Edits to an antibody Fv against ferrous iron transport protein A

The target, ferrous iron transport protein A from Planctomycetota: MRFLRKVARMSSAISQTLPLELLATGEQGTVIEVDGDPNLVIRLEEIGLHSGVVVRMIQPGSPCILEINHQRYSFRFDESTQVFVDLTP

The starting antibody Fv, heavy and light variable domains: VH: EVQLVESGGGLVQPGGSLRLSCAASGFTFSGYNMHWVRQAPGKGLEWVASINVGADVTYYADSVKGRFTISADTSKNTAYLQMNSLRAEDTAVYYCARELKDDERKDKDALDYWGQGTLVTVSS VL: DIQMTQSPSSLSASVGDRVTITCRASQDISSRLAWYQQKPGKAPKLLIYSASSLQSGVPSRFSGSRSGTDFTLTISSLQPEDFATYYCQQIDPVDGPITFGQGTKVEIK

In silico complex, binder last:
């Protein structure tokens, strides 16, 4: 789905909103929304991934490595969870 | 071809230490999640520890926290398991395994390559 | 932690039989389940990932399915090389603790 990543970035050029998993290495964004399976959302909130938090992509792919509040986490996305971020200049 | 070769097992007394190695070949080691999984004689599989190679993100089973340390050396394409304060219940064959990795968002959550294992025996 | 309850613990079957092994997760894990085969003295071998996807090189008589939190491995026509122990497995999507089922030993009847 590398094509989908390119299309998403082109479509969001004005809004600068992306699914979190589409951040490239070193990019960061502010979390807008965390939606999905309630058990997984609770687990994400426990590591500090909630609306308003800045997240950096350390290693994209699946699994990925995210940096949240100066800590690094391994995470595995699936279709049951969606996280959207705004790119910050 | 992908290969994982464990070494460093042996006989050790309770309270002793061993360092296991997992030499990897046939793939770019950095960026993979690598795992140690053990199997006591006649028993099932038990996860021990995990590392993301390169980012140095590590996780441990509760049964080994504080006693075992997982690490990796990307220049040698090798993962390690330092085992301290060994107990009789740590006796097992220790496998290293690679987690499937995909550029696309299709989490596979599986261990696609395993070494043949190295035996650790903790006995008086 | 997510618990994986595998059943039966052992079964006896003849060559040509249809064999079914079940694994139940203690909570919803979507399709994040893998199946492994292990023969005595050998490392585990991946058969199925993502609940139903067949790993490359695995015979098509192996299949996996999911119904809610119940996952099934099926061998449509058991062969002599299929007598082994089978394990299910999941990985927690956050920080990745791995949980295996207890195993199912498939023996010659």
């Amino acid at each position: 789905m590398r094509f989908l990543r390119k299309v998403a970035r082109m479509s969001s050029a004005i809004s600068q909103t992306l699914p979190l998993e589409l951040l490239a290495t070193g990019e960061q964004g502010t979390v807008i929304e965390v939606d999905g399976d309630p058990n997984l959302v609770i687990r994400l909130e426990e590591i500090g991934l909630h609306s308003g938090v800045v997240v950096r992509m350390i290693q994209p792919g699946s699994p990925c490595i995210l940096e949240i509040n100066h800590q690094r986490y391994s995470f595995r996305f699936d279709e049951s969870t969606q996280v959207f971020v705004d790119l910050t200049p | 071809e992908v290969q994982l070769v464990e070494s460093g097992g042996g006989l050790v007394q309770p309270g002793g230490s061993l360092r296991l190695s997992c030499a990897a070949s046939g793939f770019t080691f950095s960026g993979y999640n690598m795992h140690w999984v053990r199997q006591a004689p006649g028993k099932g599989l038990e996860w021990v520890a995990s590392i993301n190679v390169g980012a140095d993100v590590t996780y441990y089973a509760d049964s080994v926290k504080g006693r075992f340390t997982i690490s990796a050396d990307t220049s040698k394409n090798t993962a390690y398991l330092q085992m301290n304060s060994l107990r009789a219940e740590d006796t097992a064959v220790y496998y290293c395994a690679r987690e499937l990795k995909d550029d696309e968002r299709k989490d596979k959550d599986a261990l696609d390559y395993w070494g043949q294992g190295t035996l650790v025996t903790v006995s008086s | 932690d997510i618990q994986m309850t595998q059943s039966p613990s052992s079964l006896s079957a003849s060559v040509g039989d249809r064999v079914t092994i079940t694994c139940r997760a203690s909570q919803d894990i979507s399709s994040r389940l893998a199946w492994y085969q292990q023969k005595p003295g050998k490392a585990p071998k991946l058969l199925i990932y993502s609940a139903s996807s067949l790993q490359s090189g695995v015979p098509s008589r192996f299949s996996g399915s999911r119904s809610g939190t119940d996952f099934t491995l099926t061998i449509s026509s058991l062969q002599p090389e299929d007598f082994a122990t089978y394990y299910c497995q999941q990985i927690d999507p956050v920080d990745g603790p791995i949980t295996f089922g207890q195993g199912t030993k498939v023996e010659i009847k």

The site spans the target's strand and loop from R72 to D78, its stretch from Q59 to I65, and a helix carrying L40, R43 and I47. Numbering is sequential along each chain rather than by antibody convention. All structures and binding changes come from computer prediction, not laboratory measurement. The starting design is the first lead.

The first mutant combines heavy-chain H to Y at position 35 and D to H at position 109. H35 grazes target R76, and D109 forms a salt bridge with it. Swap these in and predicted binding becomes far weaker. No reliable pose emerges. Lost charge pairing or crowding near R76 could be responsible.

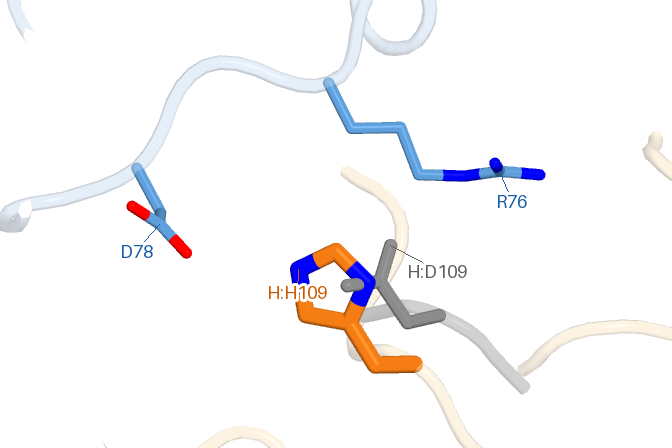
Heavy-chain D to H at position 109 near target R76 and D78, with the old side chain gray, the new one orange and target residues blue. Here and below, any dashes link polar atoms that lie close in one sampled model; the text goes by what most predictions agree on, which may be fewer bonds.

Next come heavy-chain D to N at position 102 and D to L at position 107. Both aspartates hydrogen-bond to target S62, and D107 also contacts R76, F77 and D78. Predicted binding resembles that of the current lead, which stays. N102 still bonds to S62, while L107 rests against target F77 and D78, perhaps trading hydrogen bonds evenly for packing.

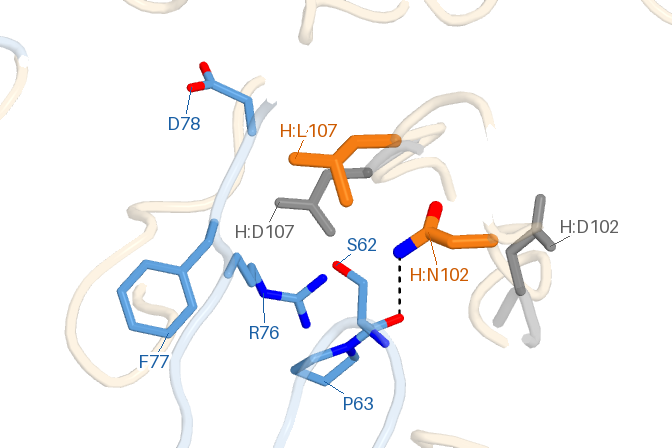
Heavy-chain D to N at position 102 and D to L at position 107, with target S62, R76, F77 and D78.

Light-chain S to G at position 30 removes a side chain that only brushes target D78. Carrying it, the binder is predicted to bind like the current lead, and the edit is not kept. G30 makes no lasting contact, suggesting that the serine contributes little.

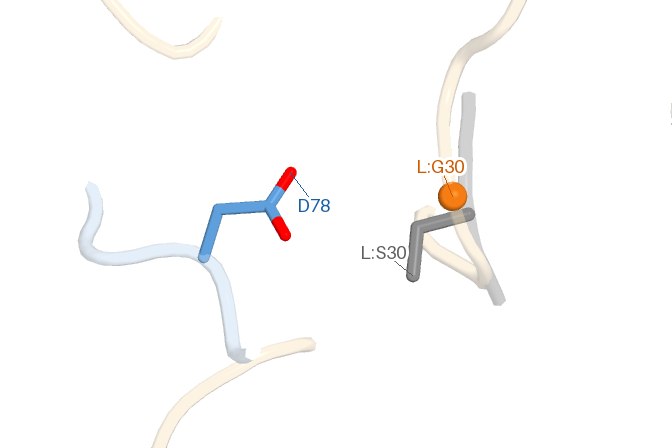
Light-chain S to G at position 30, with target D78.

Light-chain R to Y at position 32 replaces the salt-bridge partner of target D78. Predicted affinity declines steeply from the current lead. The complex cannot be modelled with confidence, plausibly because a neutral ring cannot balance the acid's charge.

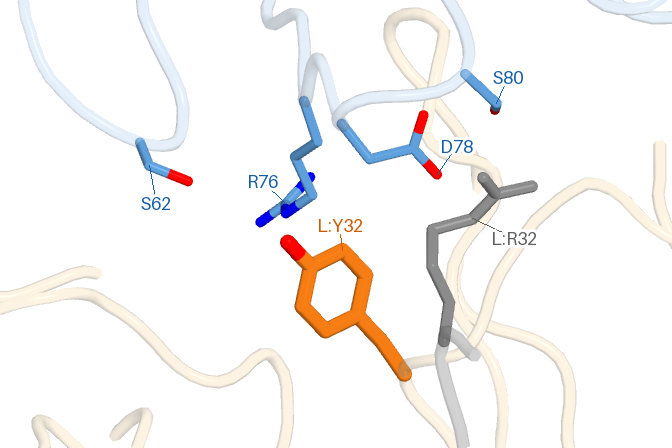
Light-chain R to Y at position 32, with target R76 and D78.

Heavy-chain D to S at position 107 alters, on its own, the residue touching target S62, R76, F77 and D78. Judged against the current lead, it confers improved predicted binding and is carried forward. S107 bonds to target R76 and, backbone to backbone, to S62. Serine may suit this spot because it keeps hydrogen bonding, unlike leucine, without placing a negative charge near target D78.

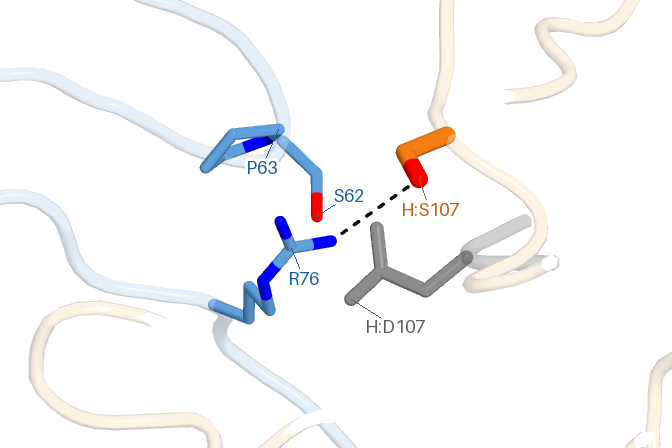
Heavy-chain D to S at position 107, with target S62, P63 and R76 and the old binder laid onto the new pose.

Heavy-chain E to Q at position 99 neutralizes a residue salt-bridged to target R76. Against the current lead, this mutant is predicted to bind far more weakly. It yields no dependable pose. Glutamine nearly matches glutamate in shape, so the missing charge is the likely cause.

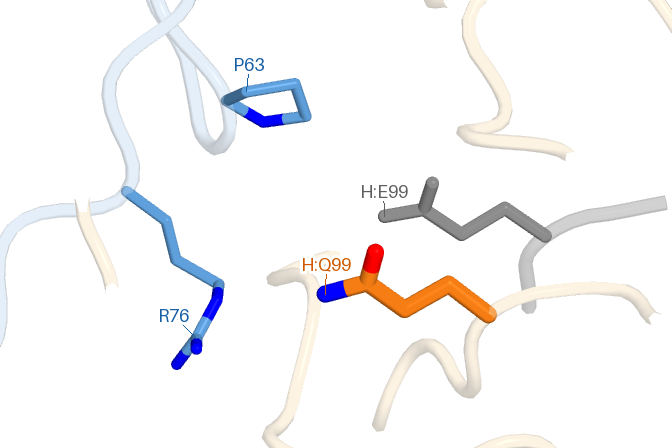
Heavy-chain E to Q at position 99, with target P63 and R76.

Another mutant pairs heavy-chain N to D at position 33 with E to L at position 99. N33 lightly touches target P63 and R76, while E99 pairs with R76. With both swapped in, the binder ends up much weaker in prediction. The pose is again uncertain. An acid at position 33 apparently cannot replace E99, though it may do harm of its own.

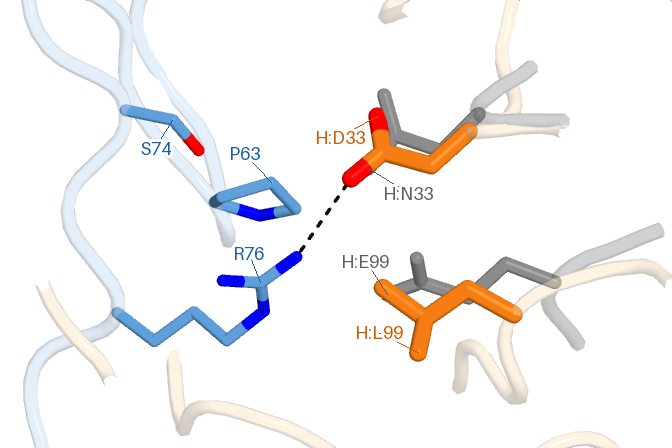
Heavy-chain N to D at position 33 and E to L at position 99, with target P63, S74 and R76.

Heavy-chain S to D at position 107 is then combined with light-chain D to G at position 95. S107 bonds to target S62 and R76, and D95 shares a backbone hydrogen bond with target S74. Computed binding is similar to that of the current lead, so neither edit is adopted. G95 keeps the S74 bond and adds a backbone bond to R76, while D107 again packs against R76 and F77. Since aspartate at 107 previously ranked below serine, the glycine may be offsetting its return.

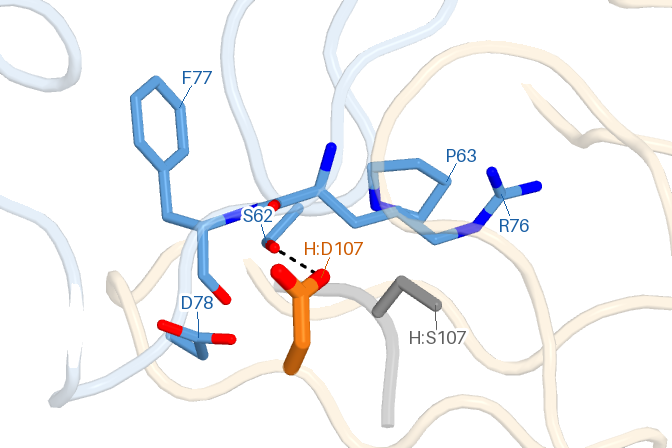
Heavy-chain S to D at position 107, with target S62, R76, F77 and D78 and the old binder laid onto the new pose.

Light-chain V to T at position 94 adds a hydroxyl to a residue nestled against target R43, I47 and F75. The mutant is expected to bind worse than the current lead. T94 hydrogen-bonds to R43 and touches target L40, L44 and F75, but leaves I47. This largely hydrophobic patch probably repays burial of a polar group poorly.

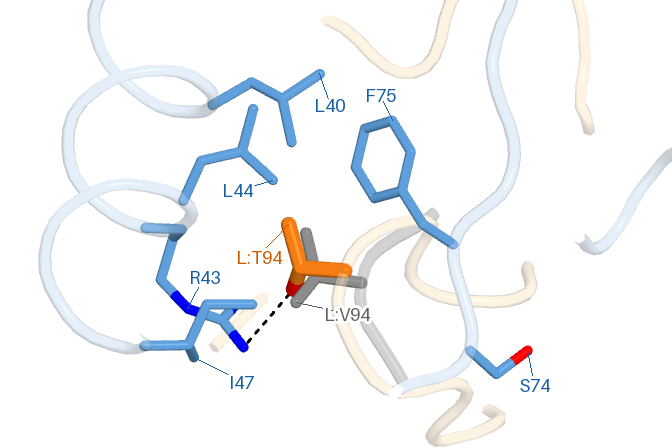
Light-chain V to T at position 94, with target L40, R43, L44, I47 and F75.

Heavy-chain E to I at position 104 accompanies light-chain D to G at position 95. E104 has no stable target contact, and D95 bonds to target S74 through its backbone. Predicted affinity improves, and both edits enter the current lead. I104 only skims target M1 and S62, and G95 retains the S74 bond. Heavy-chain N33 now bonds to target S74 and V57 reaches target Y73, as in the earlier glycine mutant, while K101 gains a bond to target Q59. Removing the aspartate may let the binder settle along the strand, but neither edit is tested alone.

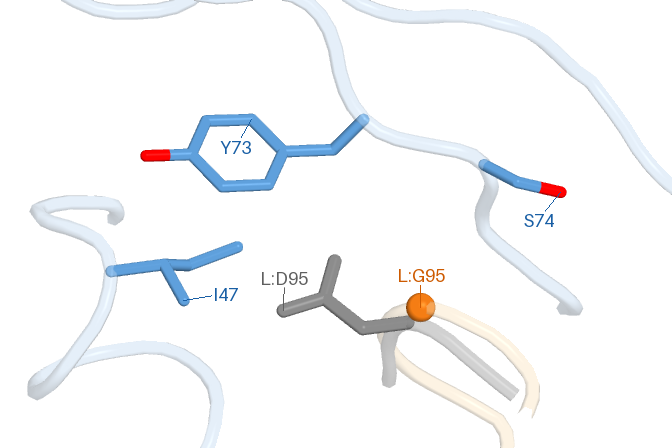
Light-chain D to G at position 95, with target I47, Y73 and S74.

Light-chain P to Q at position 93 changes a residue that rests on target L40 and shares a backbone bond with R76. Relative to the current lead, it confers no appreciable change in predicted binding and is set aside. Q93 keeps both contacts and adds bonds to target R76 and D78. The pose shifts, however, and the heavy chain loses contacts with target Q59, Y73 and S74, which may cancel the gain.

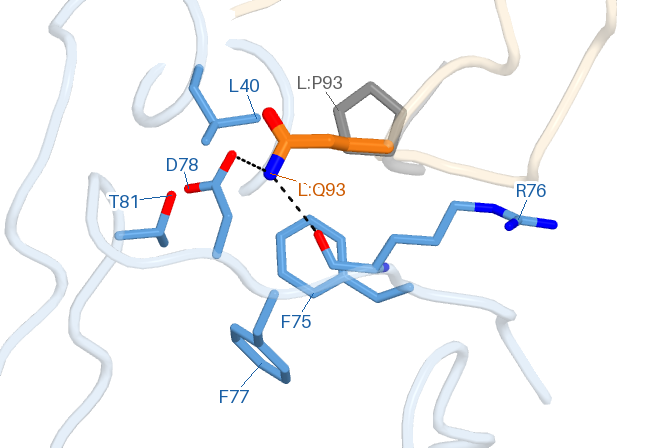
Light-chain P to Q at position 93, with target L40, R76 and D78.

Heavy-chain D to N at position 102 returns, now with S to L at position 107. D102 bonds to target S62, and S107 bonds to S62 and F77. Compared with the current lead, the mutant binds far more weakly in the model. N102 holds S62, but L107 only packs, against target R76, F77 and D78. The same pair was neutral when leucine replaced aspartate, so the drop may reflect giving up the more favorable serine, although N102 could contribute.

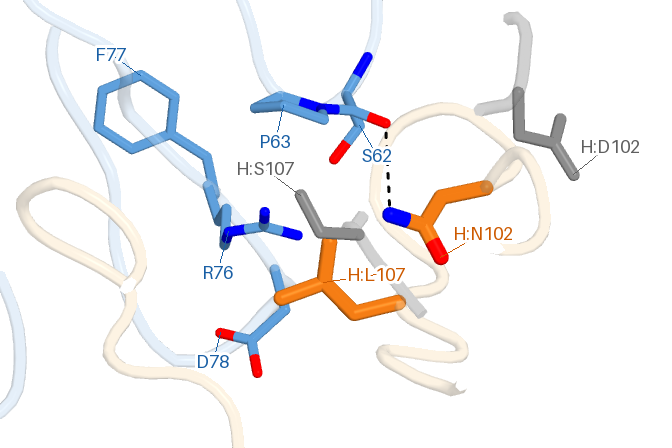
Heavy-chain D to N at position 102 and S to L at position 107, with target S62, R76, F77 and D78.

Light-chain D to E at position 92 is paired with G to L at position 95. D92 forms a salt bridge with target R43 and a backbone bond with R76, and G95 bonds to target S74. Swap in both and the binder is predicted to be far weaker. E92 preserves its contacts, whereas L95 packs against target I47 and Y73 and loses the S74 bond. Leucine's bulk may pry the loop off the strand, though the longer glutamate cannot be excluded.

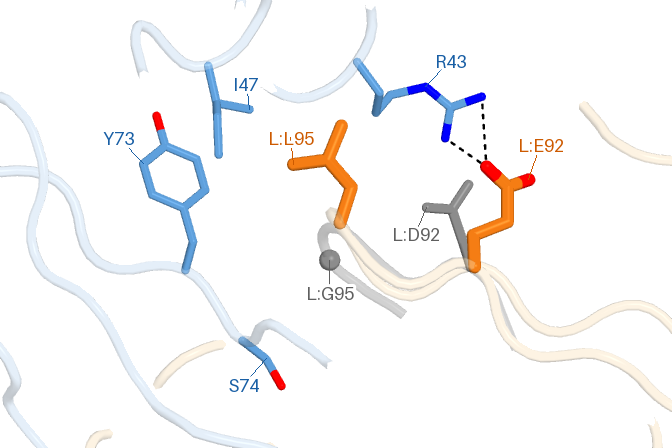
Light-chain D to E at position 92 and G to L at position 95, with target R43, I47, Y73 and S74.

Heavy-chain V to P at position 53 replaces a residue in marginal contact with target Q59. Predicted binding surpasses that of the current lead, and the edit is retained. P53 makes no persistent contact, so direct interactions do not explain the gain. Proline may reshape or stiffen its loop, as the backbone of heavy-chain S30 now bonds to Q59 and K101 moves from Q59 to target G61.

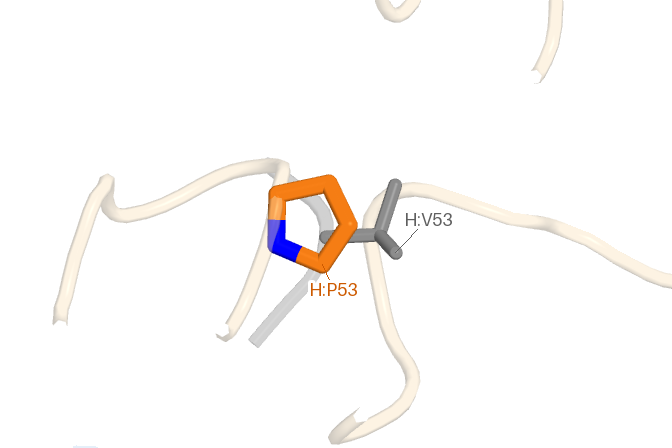
Heavy-chain V to P at position 53, with no target residue near enough to draw.

Heavy-chain R to G at position 105 removes a side chain lying against target E21. Carrying this edit, the binder is predicted to bind far worse than the current lead. G105 merely grazes target S62, and heavy-chain contacts with target Q59, I65 and S74 disappear. The long, positive arginine probably helps position its loop by reaching the acidic E21.

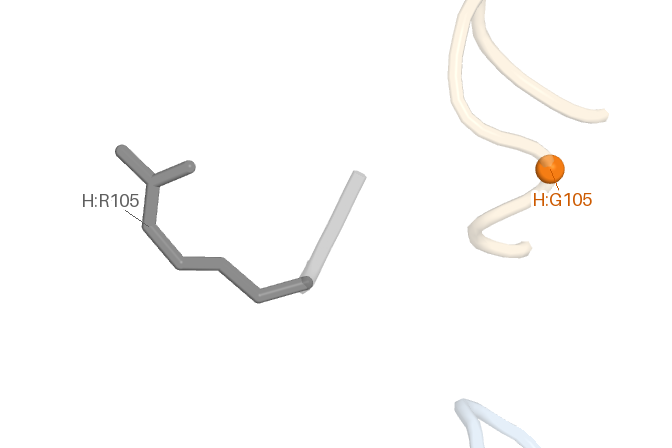
Heavy-chain R to G at position 105, with the old binder laid onto the new pose and no target residue near enough to draw.

Heavy-chain G to Y at position 54 puts a ring where glycine scarcely meets target Q59. Computed affinity declines from the current lead. Y54 packs against Q59, but heavy-chain K101, K106 and S107 lose packing on target G61, E79 and S62, respectively. The added bulk may displace the heavy chain.

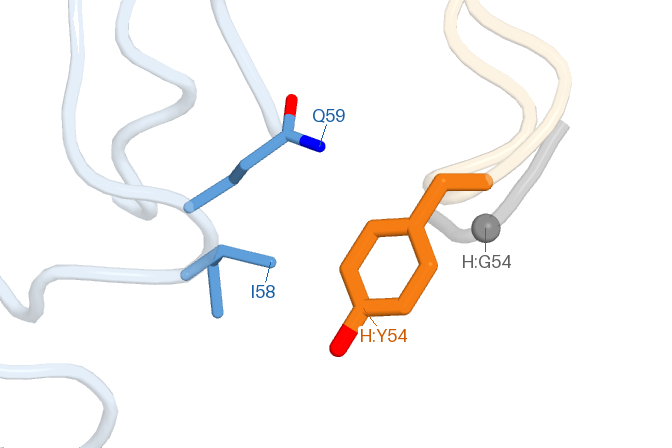
Heavy-chain G to Y at position 54, with target I58 and Q59.

Heavy-chain R to N at position 105 is combined with light-chain G to I at position 96. R105 lies against target E21, and G96 just reaches target R76. Judged against the current lead, the pair confers greatly diminished predicted binding. N105 only brushes target S62, I96 packs against target S74, and heavy-chain bonds to Q59 and S74 vanish. The resemblance to glycine at 105 suggests that losing arginine is costly, though I96 may add to it.

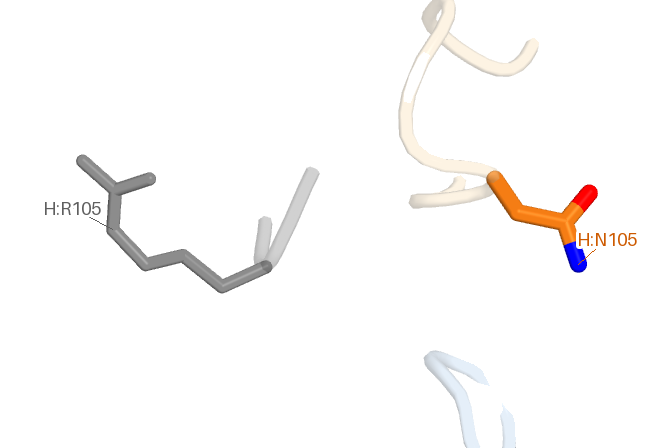
Heavy-chain R to N at position 105, with the old binder laid onto the new pose and no target residue near enough to draw.

The best design carries heavy-chain V to P at position 53, E to I at position 104 and D to S at position 107, plus light-chain D to G at position 95. It is predicted to bind far better than the starting design, with a confidently modelled interface.

Its sequence is: VH: EVQLVESGGGLVQPGGSLRLSCAASGFTFSGYNMHWVRQAPGKGLEWVASINPGADVTYYADSVKGRFTISADTSKNTAYLQMNSLRAEDTAVYYCARELKDDIRKSKDALDYWGQGTLVTVSS VL: DIQMTQSPSSLSASVGDRVTITCRASQDISSRLAWYQQKPGKAPKLLIYSASSLQSGVPSRFSGSRSGTDFTLTISSLQPEDFATYYCQQIDPVGGPITFGQGTKVEIK

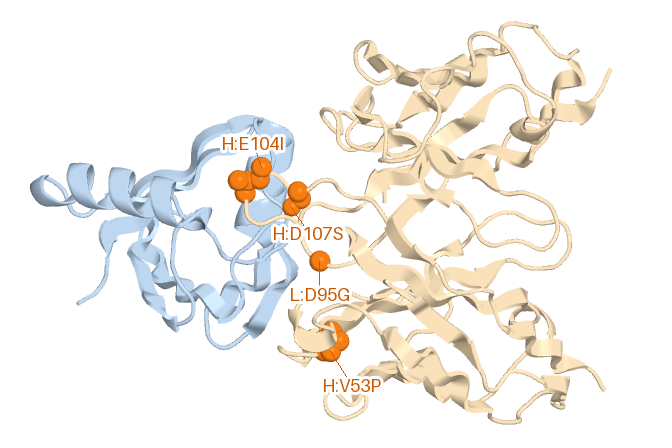
The final complex, with the target pale blue, the binder pale orange and side chains that differ from the start as orange spheres.

For this target, the predictions favor an acid at heavy-chain 99 facing target R76, arginine at light-chain 32 facing target D78, and arginine at heavy-chain 105 reaching target E21. Light-chain D92 pairs with target R43 in the best design, though it is never varied alone. The patch around target I47 and F75 prefers nonpolar valine to threonine at light-chain 94. A small, neutral hydrogen-bonding side chain suits heavy-chain 107, and proline suits heavy-chain 53. Light-chain G95, whose backbone meets target S74, and heavy-chain I104 are favored as a pair.

The predictions argue against neutralizing the partners of target R76, D78 and E21, and against bulk at heavy-chain 54. Large side chains at heavy-chain 35 and 107 or light-chain 95 and 96 are also suspect, on evidence from paired edits only. An added contact offers little predicted benefit when it costs others across the interface.